# Mutating a nanobody against an auxin-responsive protein

The starting design was a nanobody set against the strands and loops of an auxin-responsive protein from Triticinae, the wheat subtribe. All structures and binding effects here are model predictions, not experimental findings.

Target: MEPVDAQLRLGPPSSGGALAATDRKYVKVSIQGAPYLRQVDLRAYGGYAELRAALLSLTGQQLDLAVAYEDEDGDLMLVGDLPWDMFVDSCKKLLIYKRRLI

Starting nanobody: EVQLVESGGGLVEAGGSLRLSCVASGLTSSIISMAWFRQVPGQEREFVSHIHLFSDSTYYADSVKGRFTISRDNAKNAMYLQMNELKPDDTAVYYCAAVTPRSFKIRQPGDYQFWGQGTQVTVSS

Structure prediction before any mutation:
């Protein structure tokens, strides 16, 4: 049940009235090895910690996963390098993949 | 280690078509993206097309958009470039490239980790 809600509306609506309905940013989430596509609303989260918790829920709490994102130009970036607001503005798609051991 | 081998190049008349293939071998599950670049002697490698292997997002240089199509076949560890409506300006050595997960700019050849040896495409007028 959680994955369906996460695709449409992960996290509660923001408080603040009318602007909450127009202040959304849905991005698609591609998971390595998964045949399906998920979505999250990046503006439903207050920061990276909430995003990471949501992504763990989508992946069934799998360990050793890493998260990257594609920006508008298609460039790949690792999640966490930018301030949260800049990340939200630049993120087009999220990519979740299995972290390799060194 | 990842090894990339290109094939499918050749001589073709302007307006014709070619399909390039790139077969990956070795530790191929470590690759997150693959791309095609091309190079004319004396010039830097030029971005042609890119595919993210998990999302299947595709990107093209403006000069080839609408004429070239990148695709992949995970079962064969292969990437393809279908080139239609070829022009003499498309003449170059075409290279397959790949990268493991890291921050990178898809249009910058210096950001790619693995390269094939190239295949010549020659378009005669």
């Amino acid at each position: 049940m959680e994955p369906v809600d996460a695709q449409l509306r992960l996290g509660p609506p923001s408080s603040g009235g009318a602007l909450a309905a127009t202040d959304r940013k849905y991005v698609k989430v591609s998971i390595q090895g998964a045949p399906y596509l998920r979505q999250v609303d990046l503006r439903a989260y207050g920061g990276y910690a909430e995003l990471r918790a949501a992504l763990l829920s989508l992946t069934g709490q799998q360990l050793d996963l890493a998260v990257a994102y594609e920006d508008e130009d298609g460039d790949l970036m690792l999640v966490g390098d930018l301030p949260w607001d800049m990340f939200v503005d630049s993120c087009k798609k999220l990519l979740i993949y299995k972290r390799r051991l060194i | 280690e990842v090894q990339l081998v290109e094939s499918g190049g050749g001589l073709v008349e302007a307006g014709g078509s070619l399909r390039l293939s790139c077969v990956a071998s070795g530790l191929t599950s470590s690759i997150i993206s693959m791309a095609w670049f091309r190079q004319v002697p004396g010039q830097e490698r030029e971005f042609v097309s890119h595919i993210h292997l998990f999302s299947d997002s595709t990107y093209y240089a403006d000069s080839v958009k609408g004429r070239f199509t990148i695709s992949r076949d995970n079962a064969k560890n292969a990437m393809y470039l279908q080139m239609n409506e070829l022009k003499p300006d498309d003449t170059a050595v075409y290279y397959c490239a790949a990268v493991t997960p890291r921050s990178f700019k898809i249009r910058q050849p210096g950001d790619y980790q693995f390269w094939g040896q190239g295949t010549q495409v020659t378009v005669s007028s």

Numbering runs sequentially along each chain rather than following an antibody scheme. In CDR2, the binder's S55, S57 and Y59 hydrogen-bonded to the target's E70, while H52 packed against it and F54 lay on the target's Q32 and Y97. CDR3 followed the target from D73 to L78, and I32 in CDR1 touched the target's L76.

## F54N + Y59R + F104I + I106F

In CDR2, F54 rested on the target's Q32 and Y97, and Y59 bonded to E70. In CDR3, F104 gripped the target's L76, and I106 met G74 and D75. In the model, this combination appeared to impair binding severely. No reliable pose emerged, so no single mutation could be blamed.

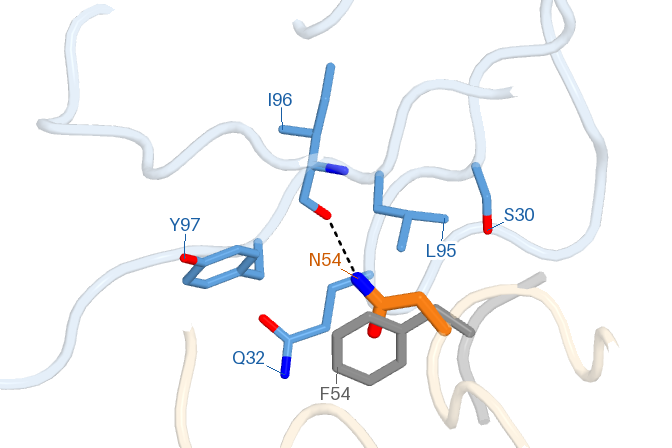
F54N near the target's Q32, L95 and Y97, with the old side chain gray, the new one orange and target residues blue. Dashes in these pictures mark polar contacts in a single prediction; the text follows the consensus of the predictions, so the two can differ.

## L27Y + S29F + S30R + Y59F

The binder's L27, S29 and S30, all in CDR1, made little or no contact, while Y59 bonded to the target's E70. This variant was predicted to bind worse than the start. F59 still packed on the target's D73 and G74 but had no hydroxyl to offer E70, a plausible cost, though the CDR1 mutations may have contributed.

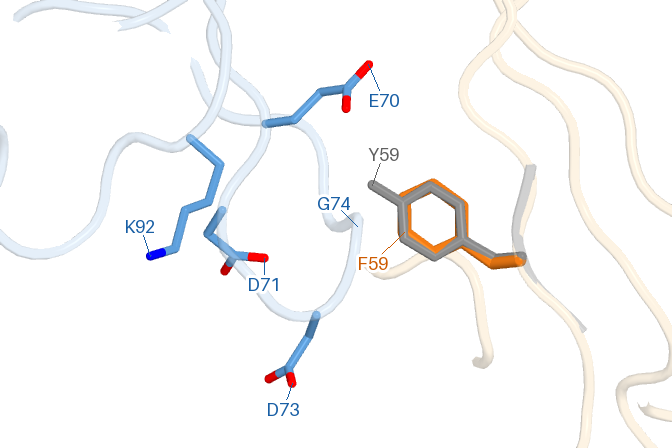
Y59F beside the target's E70, D73 and G74.

## F54L + F104Y

F54 touched the target's Q32 and Y97, and F104 packed on L76 while pairing with its backbone. Per the model, F54L + F104Y probably enhanced recognition, and it became the current lead.

L54 reached the target's S30 and L95 as well as Q32 and Y97, and Y104 kept its hold on L76. The binder's Y59 gained a hydrogen bond to the target's K92, while P101 left Y97. Branched leucine may fit this patch better than a flat ring, although neither mutation was tested alone.

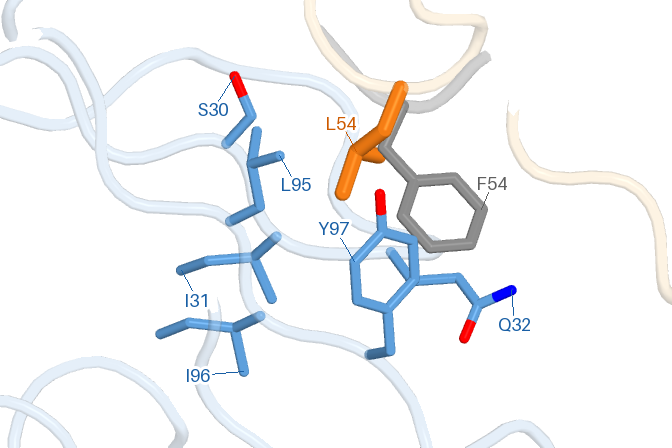
F54L among the target's S30, Q32, L95 and Y97.

## L54F + S55A + S103V + Y104F

This variant restored both phenylalanines, replaced S55, which bonded to the target's E70, and changed S103, which only brushed L76 through L78. The computed call: binding was down relative to the current lead.

V103 packed along that target strand, but F54 kept only Q32, and A55 traded the E70 bond for a backbone bond to K93. The CDR2 losses may have outweighed the added packing.

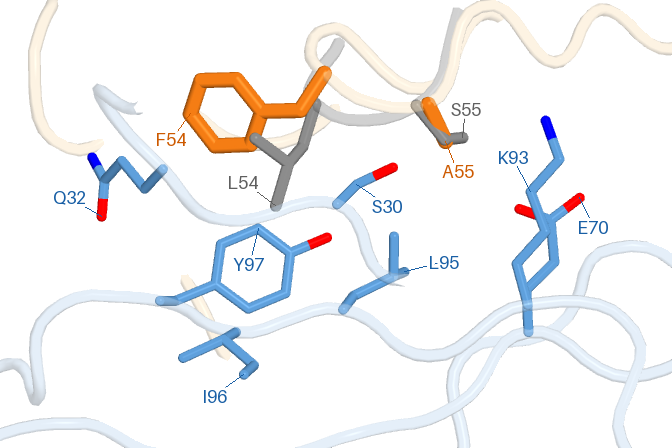
L54F + S55A near the target's Q32, E70, K93 and Y97.

## L54N + P101Y

L54 sat in its patch beside the target's L95 and Y97, and P101 in CDR3 leaned on the target's terminal L101 and I102. Here's the deal with this variant: it was predicted to bind far worse. It had no dependable pose to inspect, but losing either leucine's packing or proline's rigidity could have mattered.

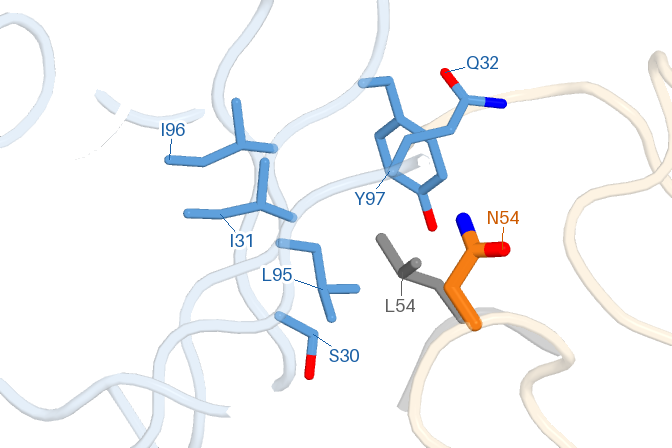
L54N laid onto the earlier design's pose, near the target's S30, Q32, L95 and Y97.

## S55L + S57E

Both binder serines hydrogen-bonded to the target's E70, and S57 also reached K93. The pair of mutations appeared to impair predicted binding sharply.

The pose shifted. L55 packed on the target's Q32, L95 and Y97, and E57 bonded to S30 and formed a salt bridge with K93, but the binder's H52 lost E70, G74 and L76. Replacing small hydrogen-bond donors with a greasy group and a negative charge probably made E70 a poor neighbor.

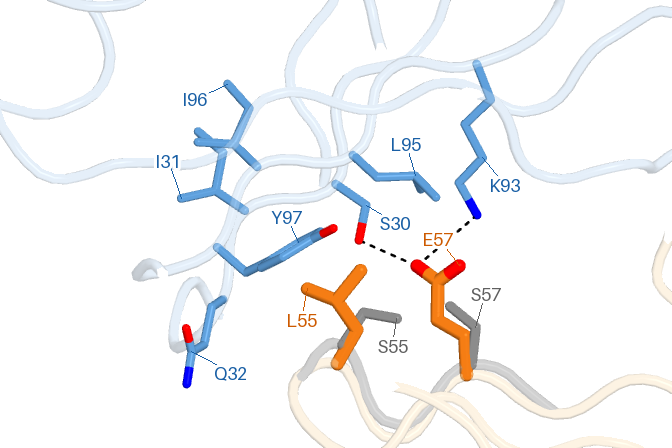
S55L + S57E with the old binder laid onto the new pose, near the target's S30, Q32, K93 and Y97.

## L54W + S57R

L54 lay against the target's L95 and Y97, and S57 bridged E70 and K93. The variant was expected to bind much worse, and the model could not place it with confidence. Both replacements are bulky, so crowding is one possible cause.

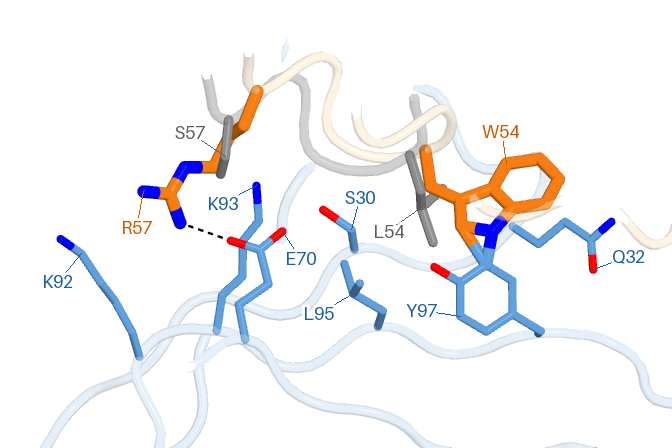
L54W + S57R near the target's Q32, E70, K93 and Y97.

## R102L

R102 in CDR3 only grazed the target's L76. Per the model, R102L probably enhanced recognition, and it was carried forward as the current lead.

L102 packed on the target's L76, L78 and Y97. As the only mutation, it earned the credit, likely because this hydrophobic surface suits a compact nonpolar side chain better than a long charged one.

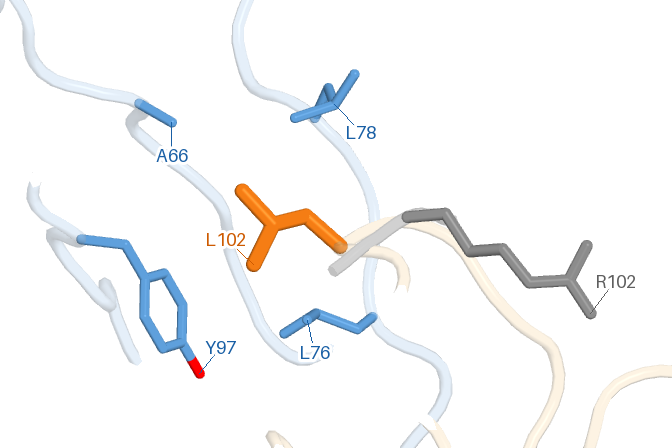
R102L beside the target's L76, L78 and Y97.

## L54Q + L102Y

L54 now covered the target's S30 through Q32, L95 and Y97, while L102 covered L76, L78 and Y97. The model's call: binding was far down.

Q54 hydrogen-bonded to the target's S30 and the I96 backbone, and Y102 scarcely reached L76. The new bonds apparently could not repay the packing lost at both sites.

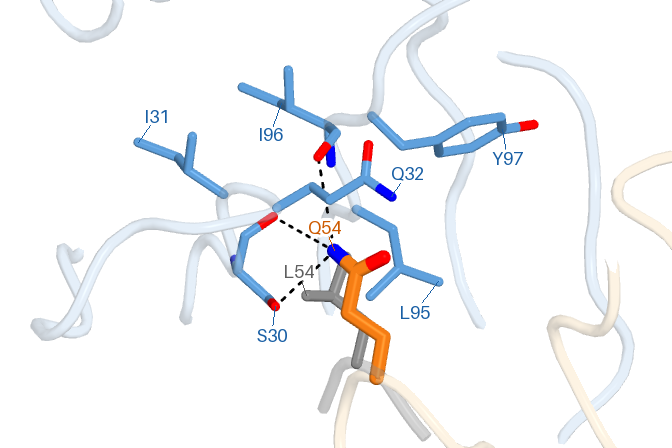
L54Q among the target's S30, Q32 and I96.

## L54N + L102T

The same two leucines, flanking the target's Y97, became smaller polar residues. So here's the deal: predicted binding was far worse.

N54 bonded to the backbone of the target's Q32 and I96, while T102 just skimmed L76. Neither packed on Y97, again suggesting that polar contacts were poor substitutes here.

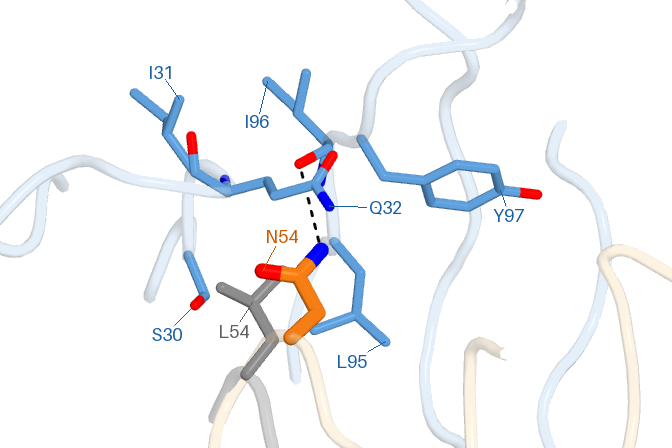
L54N beside the target's Q32, I96 and Y97.

## S29K + L54T + L102F + I106L

The binder's S29 had no steady partner, the two leucines held their hydrophobic patches, and I106 packed on the target's G74. Together, these mutations appeared to impair modelled binding badly. With no trustworthy pose, their effects could not be separated.

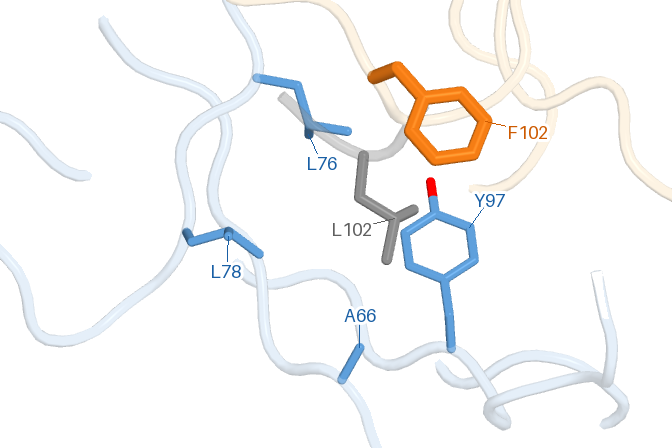
L102F laid onto the earlier design's pose, near the target's L76, L78 and Y97.

## S33G + L53W + G110S + D111S

None of these binder residues, spread across the three CDRs, touched the target consistently. By the model's estimate, the variant probably bound better, and it became the current lead.

The replacements made no steady contacts either, so the interface did not explain the gain. An effect on loop shape is possible.

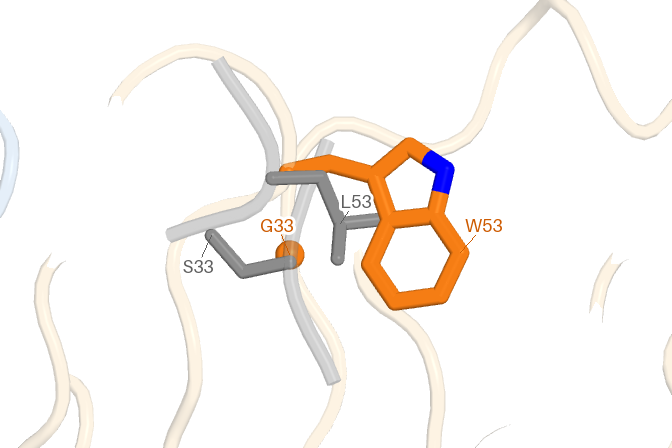
S33G + L53W, with no target residue close enough to draw.

## L54S

L54 still spanned the target's S30 through Q32, L95 and Y97. Per the model, L54S probably impaired recognition.

S54 hydrogen-bonded to the target's S30 and kept Y97 but lost I31, Q32 and L95. This isolated mutation gave the clearest sign that filling the patch mattered more than adding a hydrogen bond.

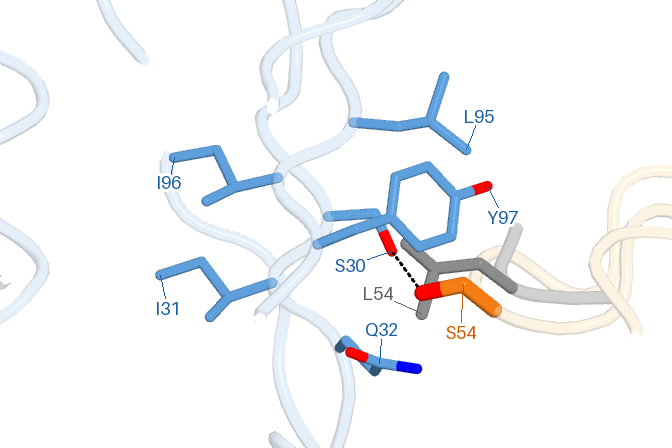
L54S among the target's S30, Q32, L95 and Y97.

## K105Y

K105 in CDR3 packed on the target's D75 and formed a salt bridge with it. The computed call for K105Y: binding was flat, so lysine stayed.

Y105 packed on the target's D75 and M77. Either that offset the lost salt bridge, or the bridge contributed little.

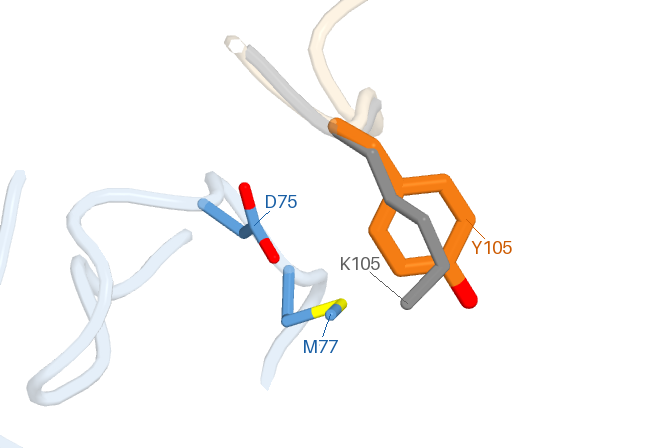
K105Y beside the target's D75 and M77.

## K105R

The same lysine, paired with the target's D75, became arginine. Here's the deal with K105R: it was predicted to bind about the same, and the current lead stood.

R105 kept the packing and salt bridge, as its like charge would suggest, though the binder's L102 lost touch with the target's L78.

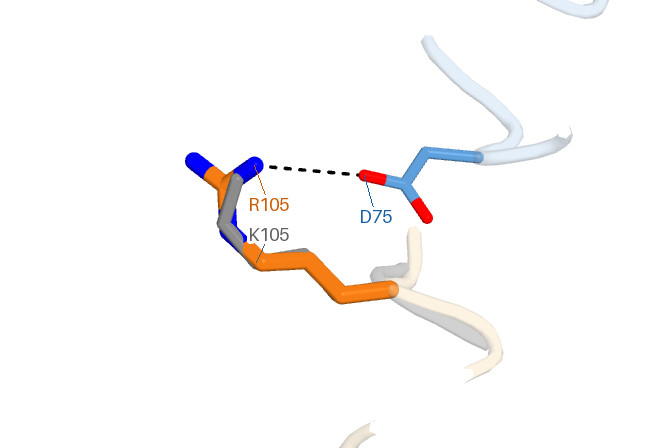
K105R beside the target's D75.

## Q108E

Q108 in CDR3 had no steady target contact. Q108E appeared to have no real effect on predicted binding and was not kept. E108 found no partner either, which probably explains the indifference.

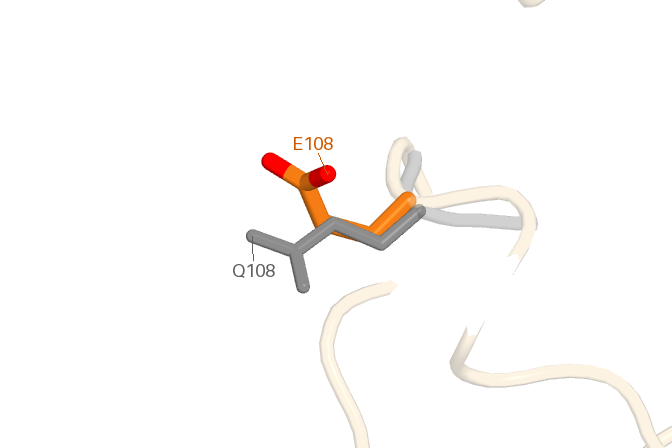
Q108E, with no target residue close enough to draw.

## The best design and what the target wants

The best design carried S33G + L53W + F54L + R102L + F104Y + G110S + D111S. It was predicted to bind far better than the start, with a confidently modelled interface.

Final nanobody: EVQLVESGGGLVEAGGSLRLSCVASGLTSSIIGMAWFRQVPGQEREFVSHIHWLSDSTYYADSVKGRFTISRDNAKNAMYLQMNELKPDDTAVYYCAAVTPLSYKIRQPSSYQFWGQGTQVTVSS

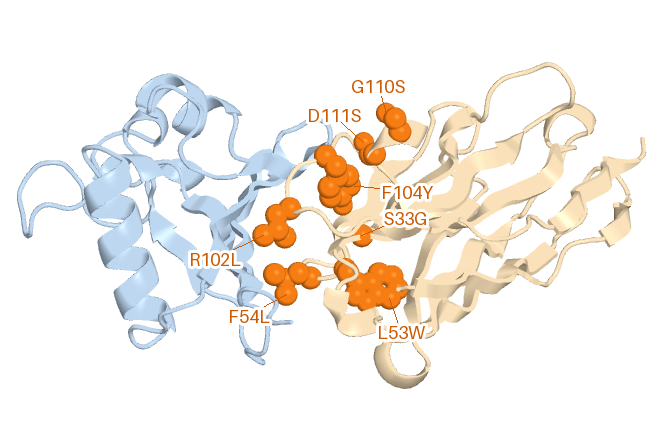
The final complex, with the target pale blue, the binder pale orange and side chains that differ from the start as orange spheres.

The predictions favor medium-sized, branched hydrophobic side chains on either side of the target's Y97: binder L54 against S30 through Q32 and L95, and binder L102 against L78. Variants that swapped either leucine for a polar or aromatic residue were all predicted to bind worse, though most carried other mutations too.

Around the target's E70, they favor keeping the binder's H52 and the hydroxyls of S55, S57 and Y59, and avoiding bulky or charged replacements for the serines. Along the target's D73 to L76, binder residues Y104, I106 and R107 supplied hydrogen bonds involving the backbone, so that loop's shape looks worth preserving. Binder positions 105 and 108 tolerated the mutations tried. Above all, the predictions argue against trading snug hydrophobic packing for extra hydrogen bonds.